# Shaping a minibinder against a DUF2288 domain-containing protein

The target is a DUF2288 domain-containing protein.

Target sequence: MSSPQSPEEIKAKLNLETSRIHWHELQTYYARGQVVRVAPELDLLNVAAQLAADNKAQFEHWMSGGQVGEVAPDLARAWYDRNAELWAVVIAPWVLVQDRSGERLH

Starting minibinder: SSDEELVEEVIELIDELEPAYLTKKLRARRAGGNEEGRKKAEEEFRKKKRELVAKILYAIERISSPEIREAVLSYVSRTLERFEQ

Predicted complex (target, then binder):
């Protein structure tokens, strides 16, 4: 017997699946168009939870505001040159990434 | 389902493996030195992989054209090799 997961349970699970990763390790995902940039002012886990909940309206709002979207080629090159370390979490088929240099998640 | 629809289903299923593998990697890194956490990440990936492979094989079995079935099976086999530990 199973119940729908609450938003809190979803975020707790995603927290365990969120970690730092270097941009060179994400090249295959980027080439496939699967990487989603999340602006540093947003809560990565909240964005991931809303995507997992299939909240299309919220995601479209963030995209229209430029807070969520593709990794522009110039940004991807800059990340590549320094092998940027990003926070990342997967909501299949998407890989959400956020550049918050030095910040740790607990 | 037509053979075209079945091929699309296989492609969609096999494409779930790459993000699932990344999830395992991220989860293992989050666990750090916690052996139980790393083992759990491995177990969850192996479970997801088994589920996907079962669905993939079922779809392949239903492809009617022998030529298409062989090509799809070859593609799947090569792709699965990339996810062997």
């Amino acid at each position: 017997m199973s119940s729908p997961q609450s938003p809190e349970e979803i975020k707790a699970k995603l927290n365990l699946e969120t970690s730092r990763i270097h941009w060179h390790e994400l090249q295959t995902y980027y080439a496939r168009g699967q990487v989603v940039r999340v602006a540093p002012e947003l809560d990565l886990l909240n964005v991931a939870a809303q995507l997992a909940a299939d909240n299309k309206a919220q995601f479209e709002h963030w995209m229209s505001g430029g807070q969520v979207g593709e990794v522009a080629p110039d940004l991807a090159r800059a990340w590549y040159d320094r092998n940027a370390e990003l926070w990342a979490v997967v909501i299949a088929p998407w890989v959400l990434v956020q550049d918050r240099s030095g910040e740790r998640l607990h | 389902s037509s053979d075209e629809e079945l091929v699309e289903e296989v492609i969609e299923l096999i494409d779930e493996l790459e993000p699932a593998y990344l999830t395992k990697k991220l989860r293992a890194r989050r666990a750090g030195g916690n052996e139980e956490g790393r083992k759990k990440a491995e177990e969850e990936f192996r479970k997801k992989k088994r589920e996907l492979v079962a669905k993939i094989l079922y779809a392949i079995e239903r492809i009617s054209s022998p030529e298409i079935r062989e090509a799809v099976l070859s593609y799947v086999s090569r792709t699965l090799e990339r996810f062997e530990q």

All structures and binding outcomes here are computed predictions, and none comes from an experiment.

## The middle of helix 1

Q: What happens when the binder's first helix receives p.Glu18Gln/p.Leu22Phe?

A: The pair is predicted to diminish binding greatly, so the starting sequence remains the working design. Binder Glu18 lies against target Tyr29, with a hydrogen bond involving the backbone, while Leu22 nestles among target Leu26, Tyr29, Val90 and Val95. After the swaps, the binder cannot be placed reliably, and this design alone cannot say which is responsible.

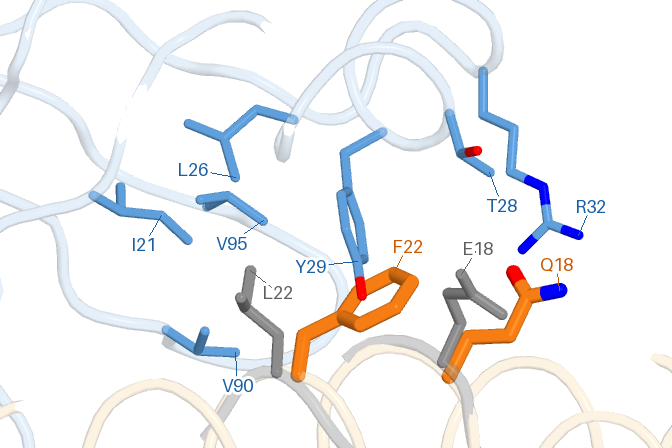
p.Glu18Gln/p.Leu22Phe overlaid on the earlier pose near target Tyr29, Arg32, Val90 and Val95, with old side chains gray, new ones orange and target residues blue. Only one of the repeated predictions is pictured each time, with dashes for its possible hydrogen bonds; some don't hold up in repeat predictions, and the text doesn't count them.

Q: How does p.Leu22Phe fare by itself?

A: It too is predicted to diminish binding greatly, and Leu22 stays. The phenylalanine keeps all of leucine's partners and adds target Ile21, while new contacts appear elsewhere, including a salt bridge from binder Glu18 to target Arg32. These gains do not explain the loss. Perhaps the rigid ring fits this hydrophobic patch less comfortably than leucine does.

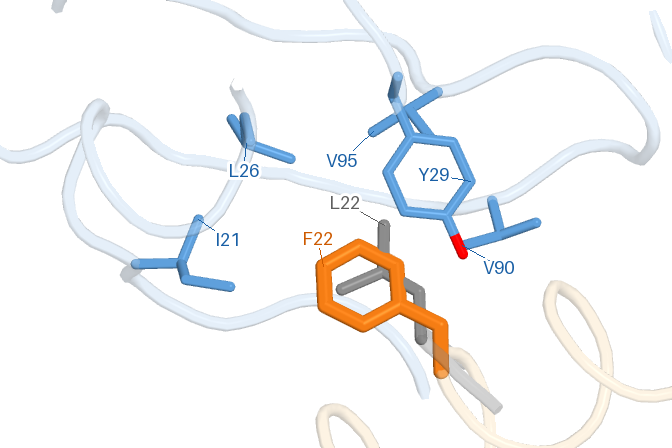
p.Leu22Phe among target Ile21, Leu26, Tyr29, Val90 and Val95.

## Helix 3

Q: What does p.Thr79Val do in the binder's third helix?

A: Predicted binding is essentially unchanged, and the swap is not kept. It replaces a hydroxyl with a methyl group, but neither residue makes lasting contact with the target.

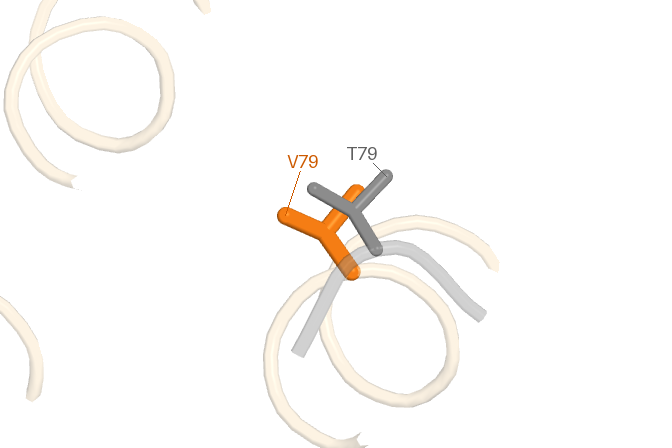
p.Thr79Val, with no target residue near enough to show.

Q: And p.Arg82Val, one turn further along?

A: This is predicted to leave binding about the same, so Arg82 remains. The binder's arginine sits near the like charge of target Arg32. Valine removes that pairing, and binder Glu18 gains a salt bridge to Arg32. Both changes look favorable, yet they bring no evident benefit.

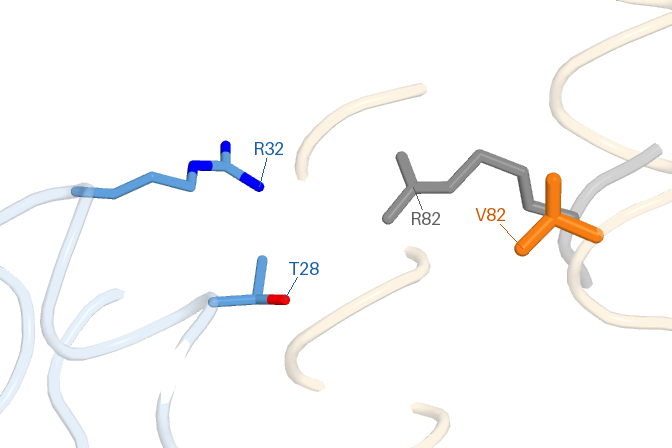
p.Arg82Val beside target Thr28 and Arg32.

## Along helix 1

Q: What comes of p.Ile14Met/p.Glu16Tyr, earlier in the first helix?

A: Together they are predicted to boost binding, and both enter the working design. Binder position 14 has no lasting target contact before or after. Glu16 has none either, but Tyr16 rests against Ala92 and Pro93 in a target loop. Aromatic rings often stack well against proline, making tyrosine the likelier contributor, though neither swap is tested alone. Elsewhere, binder Glu18 and Arg27 form salt bridges with target Arg32 and Glu17 respectively, and binder Leu26 loses touch with target Val89.

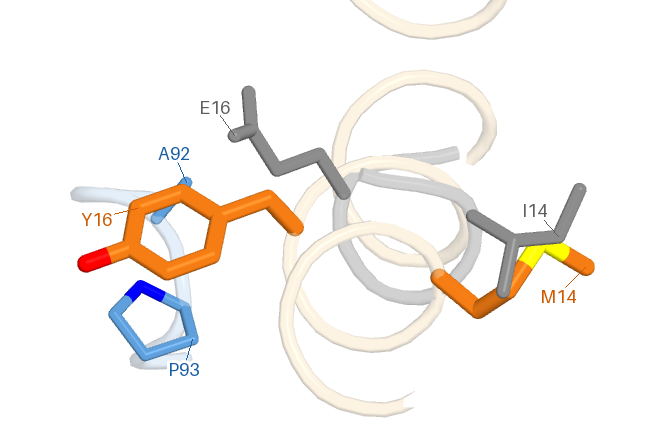
p.Ile14Met/p.Glu16Tyr with target Ala92 and Pro93.

Q: What if the same helix now takes p.Pro19Ala?

A: The swap is predicted to boost binding and is carried forward. In the working design, binder Pro19 touches only target Pro93, whereas alanine reaches Ala92 as well. Alanine also restores the backbone NH that proline lacks, which may let the helix settle more naturally. Binder Asp15 now meets target Gln34, binder Tyr75 hydrogen-bonds to target Arg32, and binder Leu26 regains Val89. The two salt bridges just acquired disappear, so the improvement does not seem to need them.

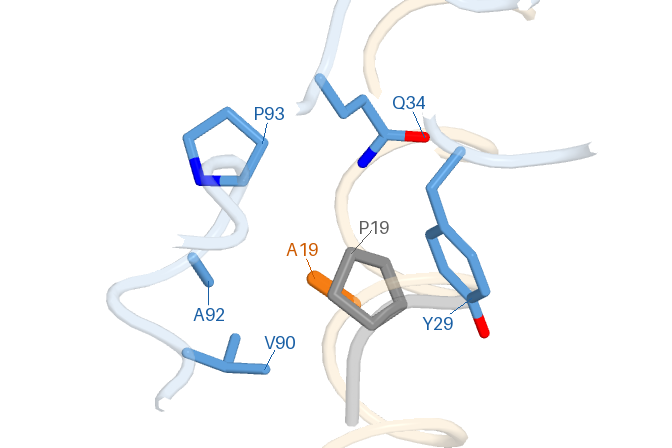
p.Pro19Ala near target Tyr29, Gln34, Val90, Ala92 and Pro93.

Q: What is the effect of p.Leu26Lys, further down the helix?

A: It is predicted to diminish binding sharply and is set aside. Binder Leu26 lies on the target's strands, against Ser19, Ile21, Ala88 and Val89. With lysine, no dependable binding arrangement emerges. A plausible reason is that a charged group gives up water here and gets little in return from a mostly nonpolar surface.

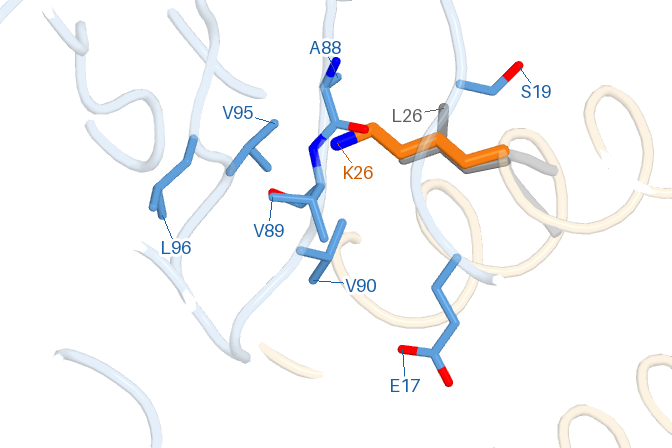
p.Leu26Lys overlaid on the earlier pose near target Glu17, Ser19, Ala88, Val89 and Val90.

Q: Returning to binder position 18, how does p.Glu18Leu fare?

A: Leucine is predicted to boost binding, and it joins the working design. Like the glutamate, it lies against target Tyr29 and Arg32 and keeps the backbone hydrogen bond with Tyr29. Binder Phe83, in helix 3, also comes to rest on target Thr28 and Tyr29. A nonpolar side chain probably suits the tyrosine ring and the arginine's hydrocarbon stem better than a carboxylate does, even with a positive charge nearby.

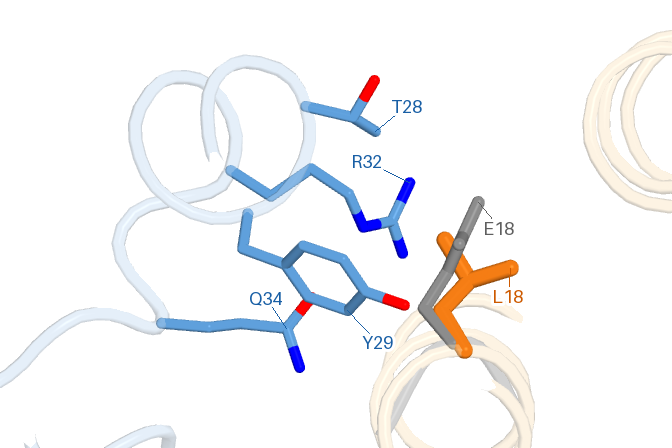
p.Glu18Leu beside target Thr28, Tyr29, Arg32 and Gln34.

## Helix 1 around Asp15 and Arg30

Q: What follows from p.Asp15Ser/p.Tyr16Phe, at adjacent binder positions?

A: The combination is predicted to diminish binding severely, and neither swap is kept. By now, binder Asp15 forms a salt bridge with target Arg32 and lies against Gln34, with a backbone hydrogen bond. Tyr16 covers target Ala92 and Pro93. The variant's position on the target is uncertain. Losing the charge seems more disruptive than losing tyrosine's hydroxyl, but the two effects are not separated.

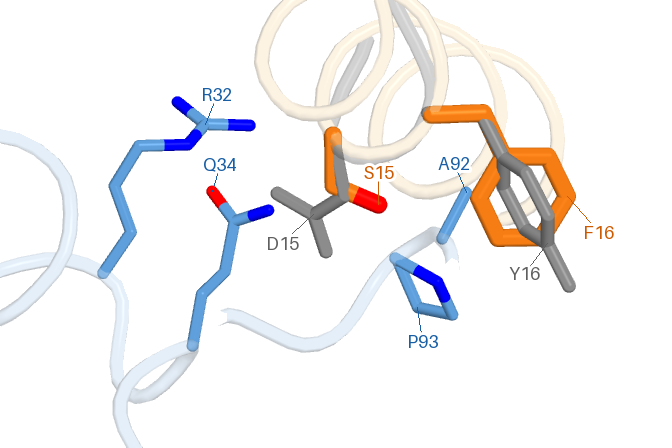
p.Asp15Ser/p.Tyr16Phe overlaid on the earlier pose near target Arg32, Gln34, Ala92 and Pro93.

Q: What about p.Asp15Ser/p.Thr23Leu instead?

A: This pair is also predicted to diminish binding greatly, so the working design stands. Binder Thr23 only grazes target Glu17 and Val90, and the variant yields no trustworthy complex in which to inspect the leucine. The shared swap points toward Asp15 and its salt bridge as important. Serine is never tried alone, however, and the larger leucine could do harm of its own.

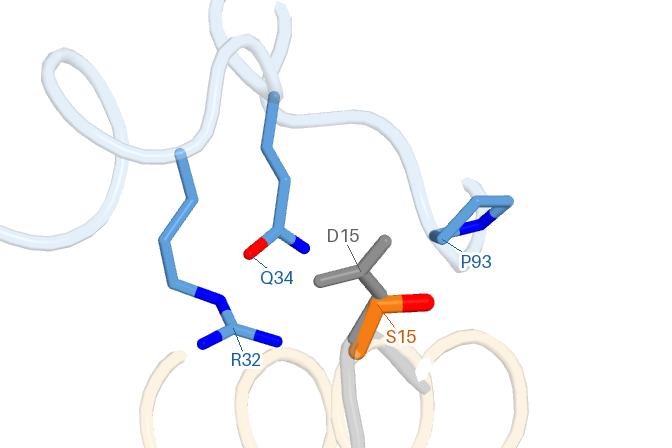
The p.Asp15Ser swap overlaid on the earlier pose near target Arg32, Gln34 and Pro93.

Q: What does p.Arg30Ala do, late in helix 1?

A: It is predicted to diminish binding, though less drastically than those pairs, and Arg30 is retained. The binder's arginine hydrogen-bonds to both the side chain and the backbone of target Asn15 and leans on Leu16. Alanine merely brushes target Leu16, Thr18 and Ser19. The loss likely reflects its lack of reach and of side-chain hydrogen-bond donors.

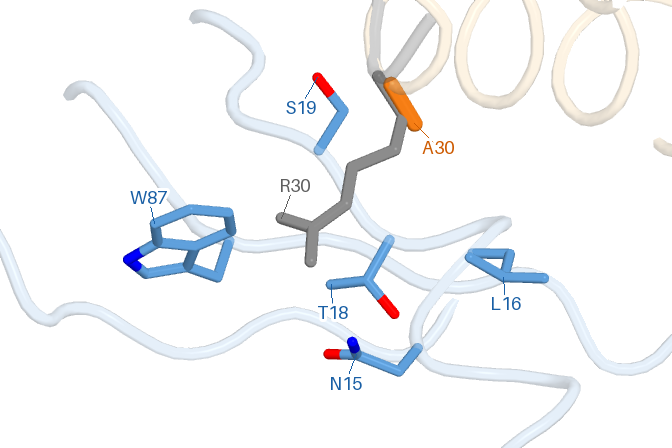
p.Arg30Ala near target Asn15, Leu16, Thr18, Ser19 and Trp87.

## A binder loop and helix 2

Q: How does the binder respond to p.Ser65Asn in a loop?

A: Predicted binding holds about steady, and the swap is left behind. One small polar residue replaces another, and neither engages the target consistently.

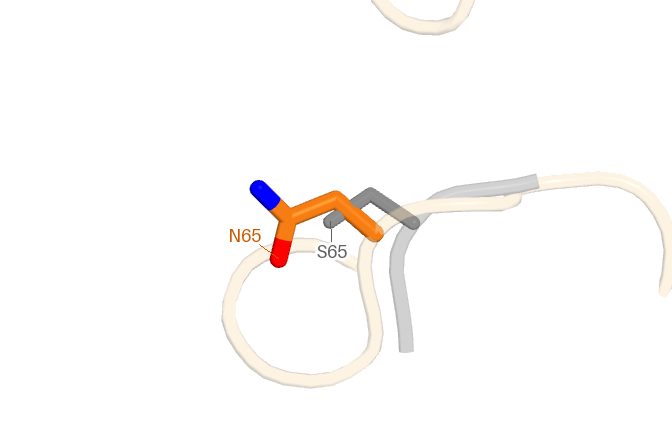
p.Ser65Asn, with no target residue close enough to draw.

Q: And to the charge reversal p.Glu42Arg in helix 2?

A: No appreciable change in binding is predicted, so Glu42 stays. Neither side chain has a regular partner on the target, which probably explains why the sign of the charge matters so little.

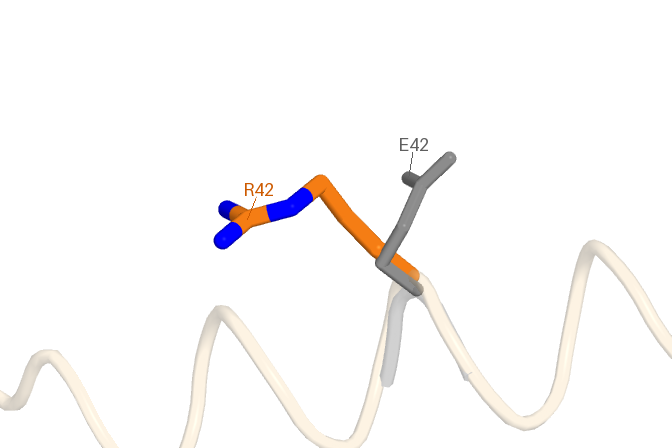
p.Glu42Arg, with no target residue within drawing range.

## Across the three helices

Q: Back in helix 1, what does p.Leu22Lys bring?

A: Lysine is predicted to diminish binding greatly and is not adopted. Binder Leu22 fills the patch formed by target Leu26, Tyr29, Val90 and Val95, and with lysine there the binder finds no convincing placement. Taken with the phenylalanine result, this suggests that the site is selective for shape as well as for nonpolar character.

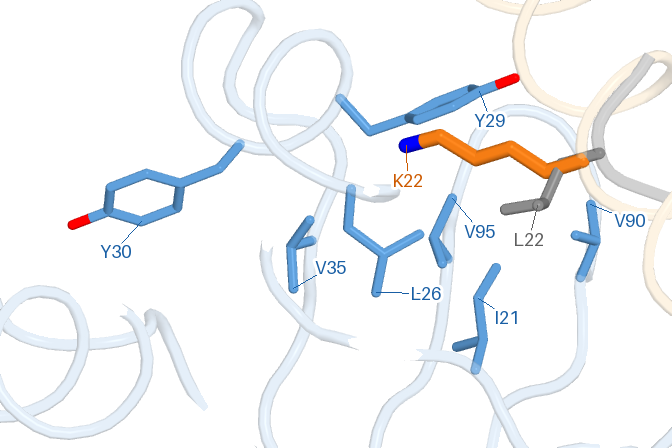
p.Leu22Lys overlaid on the earlier pose among target Ile21, Leu26, Tyr29, Val90 and Val95.

Q: What does p.Arg82Phe do in helix 3?

A: Binding is predicted to stay much the same, and the swap is not taken up. Binder Arg82 now has no persistent target contact, and phenylalanine only skims target Thr28. Since valine also makes little difference, this position appears to be a tolerant edge of the interface.

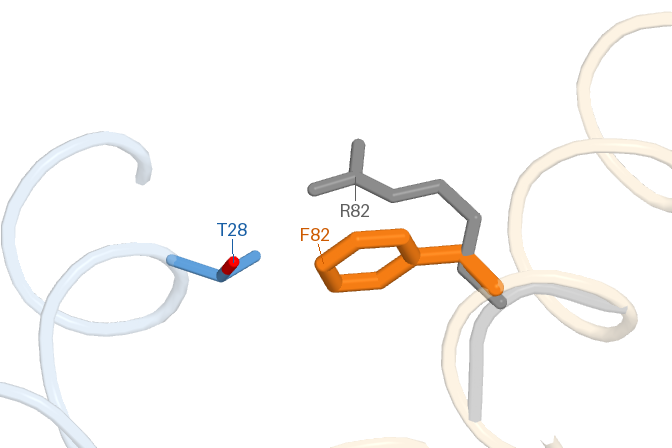
p.Arg82Phe beside target Thr28.

Q: How does p.Met14Val/p.Leu26Tyr fare in helix 1?

A: The two swaps are predicted to diminish binding steeply, and both are dropped. Binder Met14 has only a glancing contact with target Arg32, whereas Leu26 sits against target Ser19, Ile21, Ala88 and Val89. The variant cannot be positioned with any assurance. A bulky, partly polar tyrosine on that surface is the likelier cause, but a contribution from valine cannot be excluded.

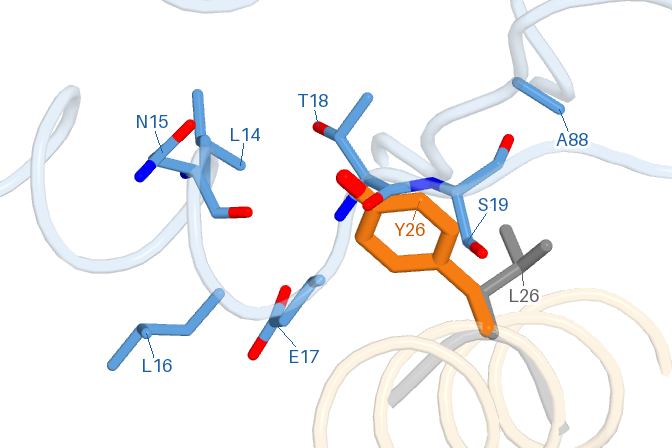
The p.Leu26Tyr swap overlaid on the earlier pose near target Asn15, Leu16, Glu17, Ser19 and Ala88.

Q: What happens with p.Lys47Val in helix 2?

A: Predicted binding hardly moves, and Lys47 remains. Neither the charged lysine nor the nonpolar valine keeps in contact with the target.

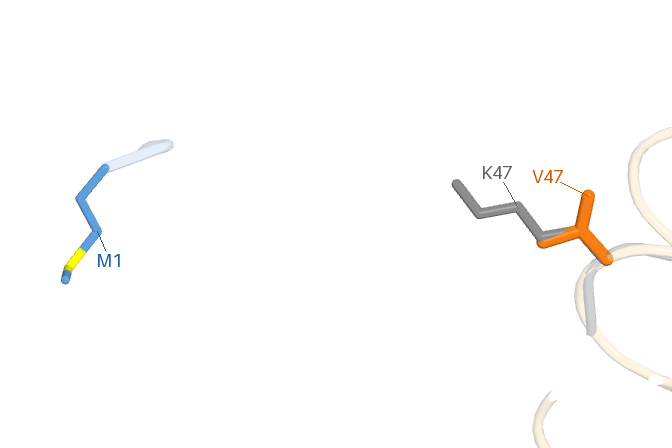
p.Lys47Val with target Met1.

## The assembled interface

The best design overall carries p.Ile14Met/p.Glu16Tyr/p.Glu18Leu/p.Pro19Ala. Together these swaps are predicted to boost binding greatly over the start, and the interface is modelled with confidence.

Final minibinder: SSDEELVEEVIELMDYLLAAYLTKKLRARRAGGNEEGRKKAEEEFRKKKRELVAKILYAIERISSPEIREAVLSYVSRTLERFEQ

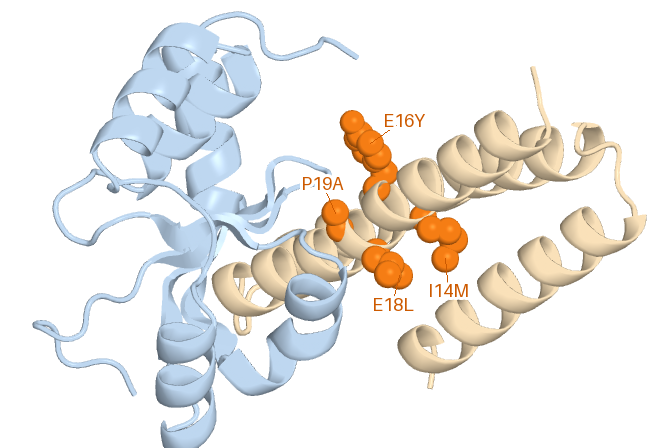
The final complex, with the target pale blue, the binder pale orange and side chains that differ from the start shown as orange spheres.

The predictions favor a binder whose first helix carries most of the interface. At its center they favor two leucines: binder Leu22 against target Leu26, Tyr29, Val90 and Val95, and binder Leu26 against the target's strands. Nonpolar Leu18 suits target Tyr29 and Arg32, and small, helix-friendly Ala19 suits the Ala92–Pro93 loop. Aromatic Tyr16 covers the same loop, although its benefit is seen only together with Met14.

Around this core, the predictions favor a long hydrogen-bond donor, binder Arg30, reaching target Asn15, and probably an acidic Asp15 on the binder facing target Arg32. Binder Lys25 and Arg29 pair with target Glu25, while Tyr75 and Phe83 add contacts from helix 3, but none of these four is tested by a swap.

The changes to avoid are lysine at either central leucine, phenylalanine at binder position 22 and trimming Arg30 to alanine. Tyrosine at 26 and serine at 15 are also suspect, though each appears only in paired swaps. The swaps tried at binder positions 42, 47, 65, 79 and 82 offer little, and extra contacts or salt bridges do not by themselves improve predicted binding.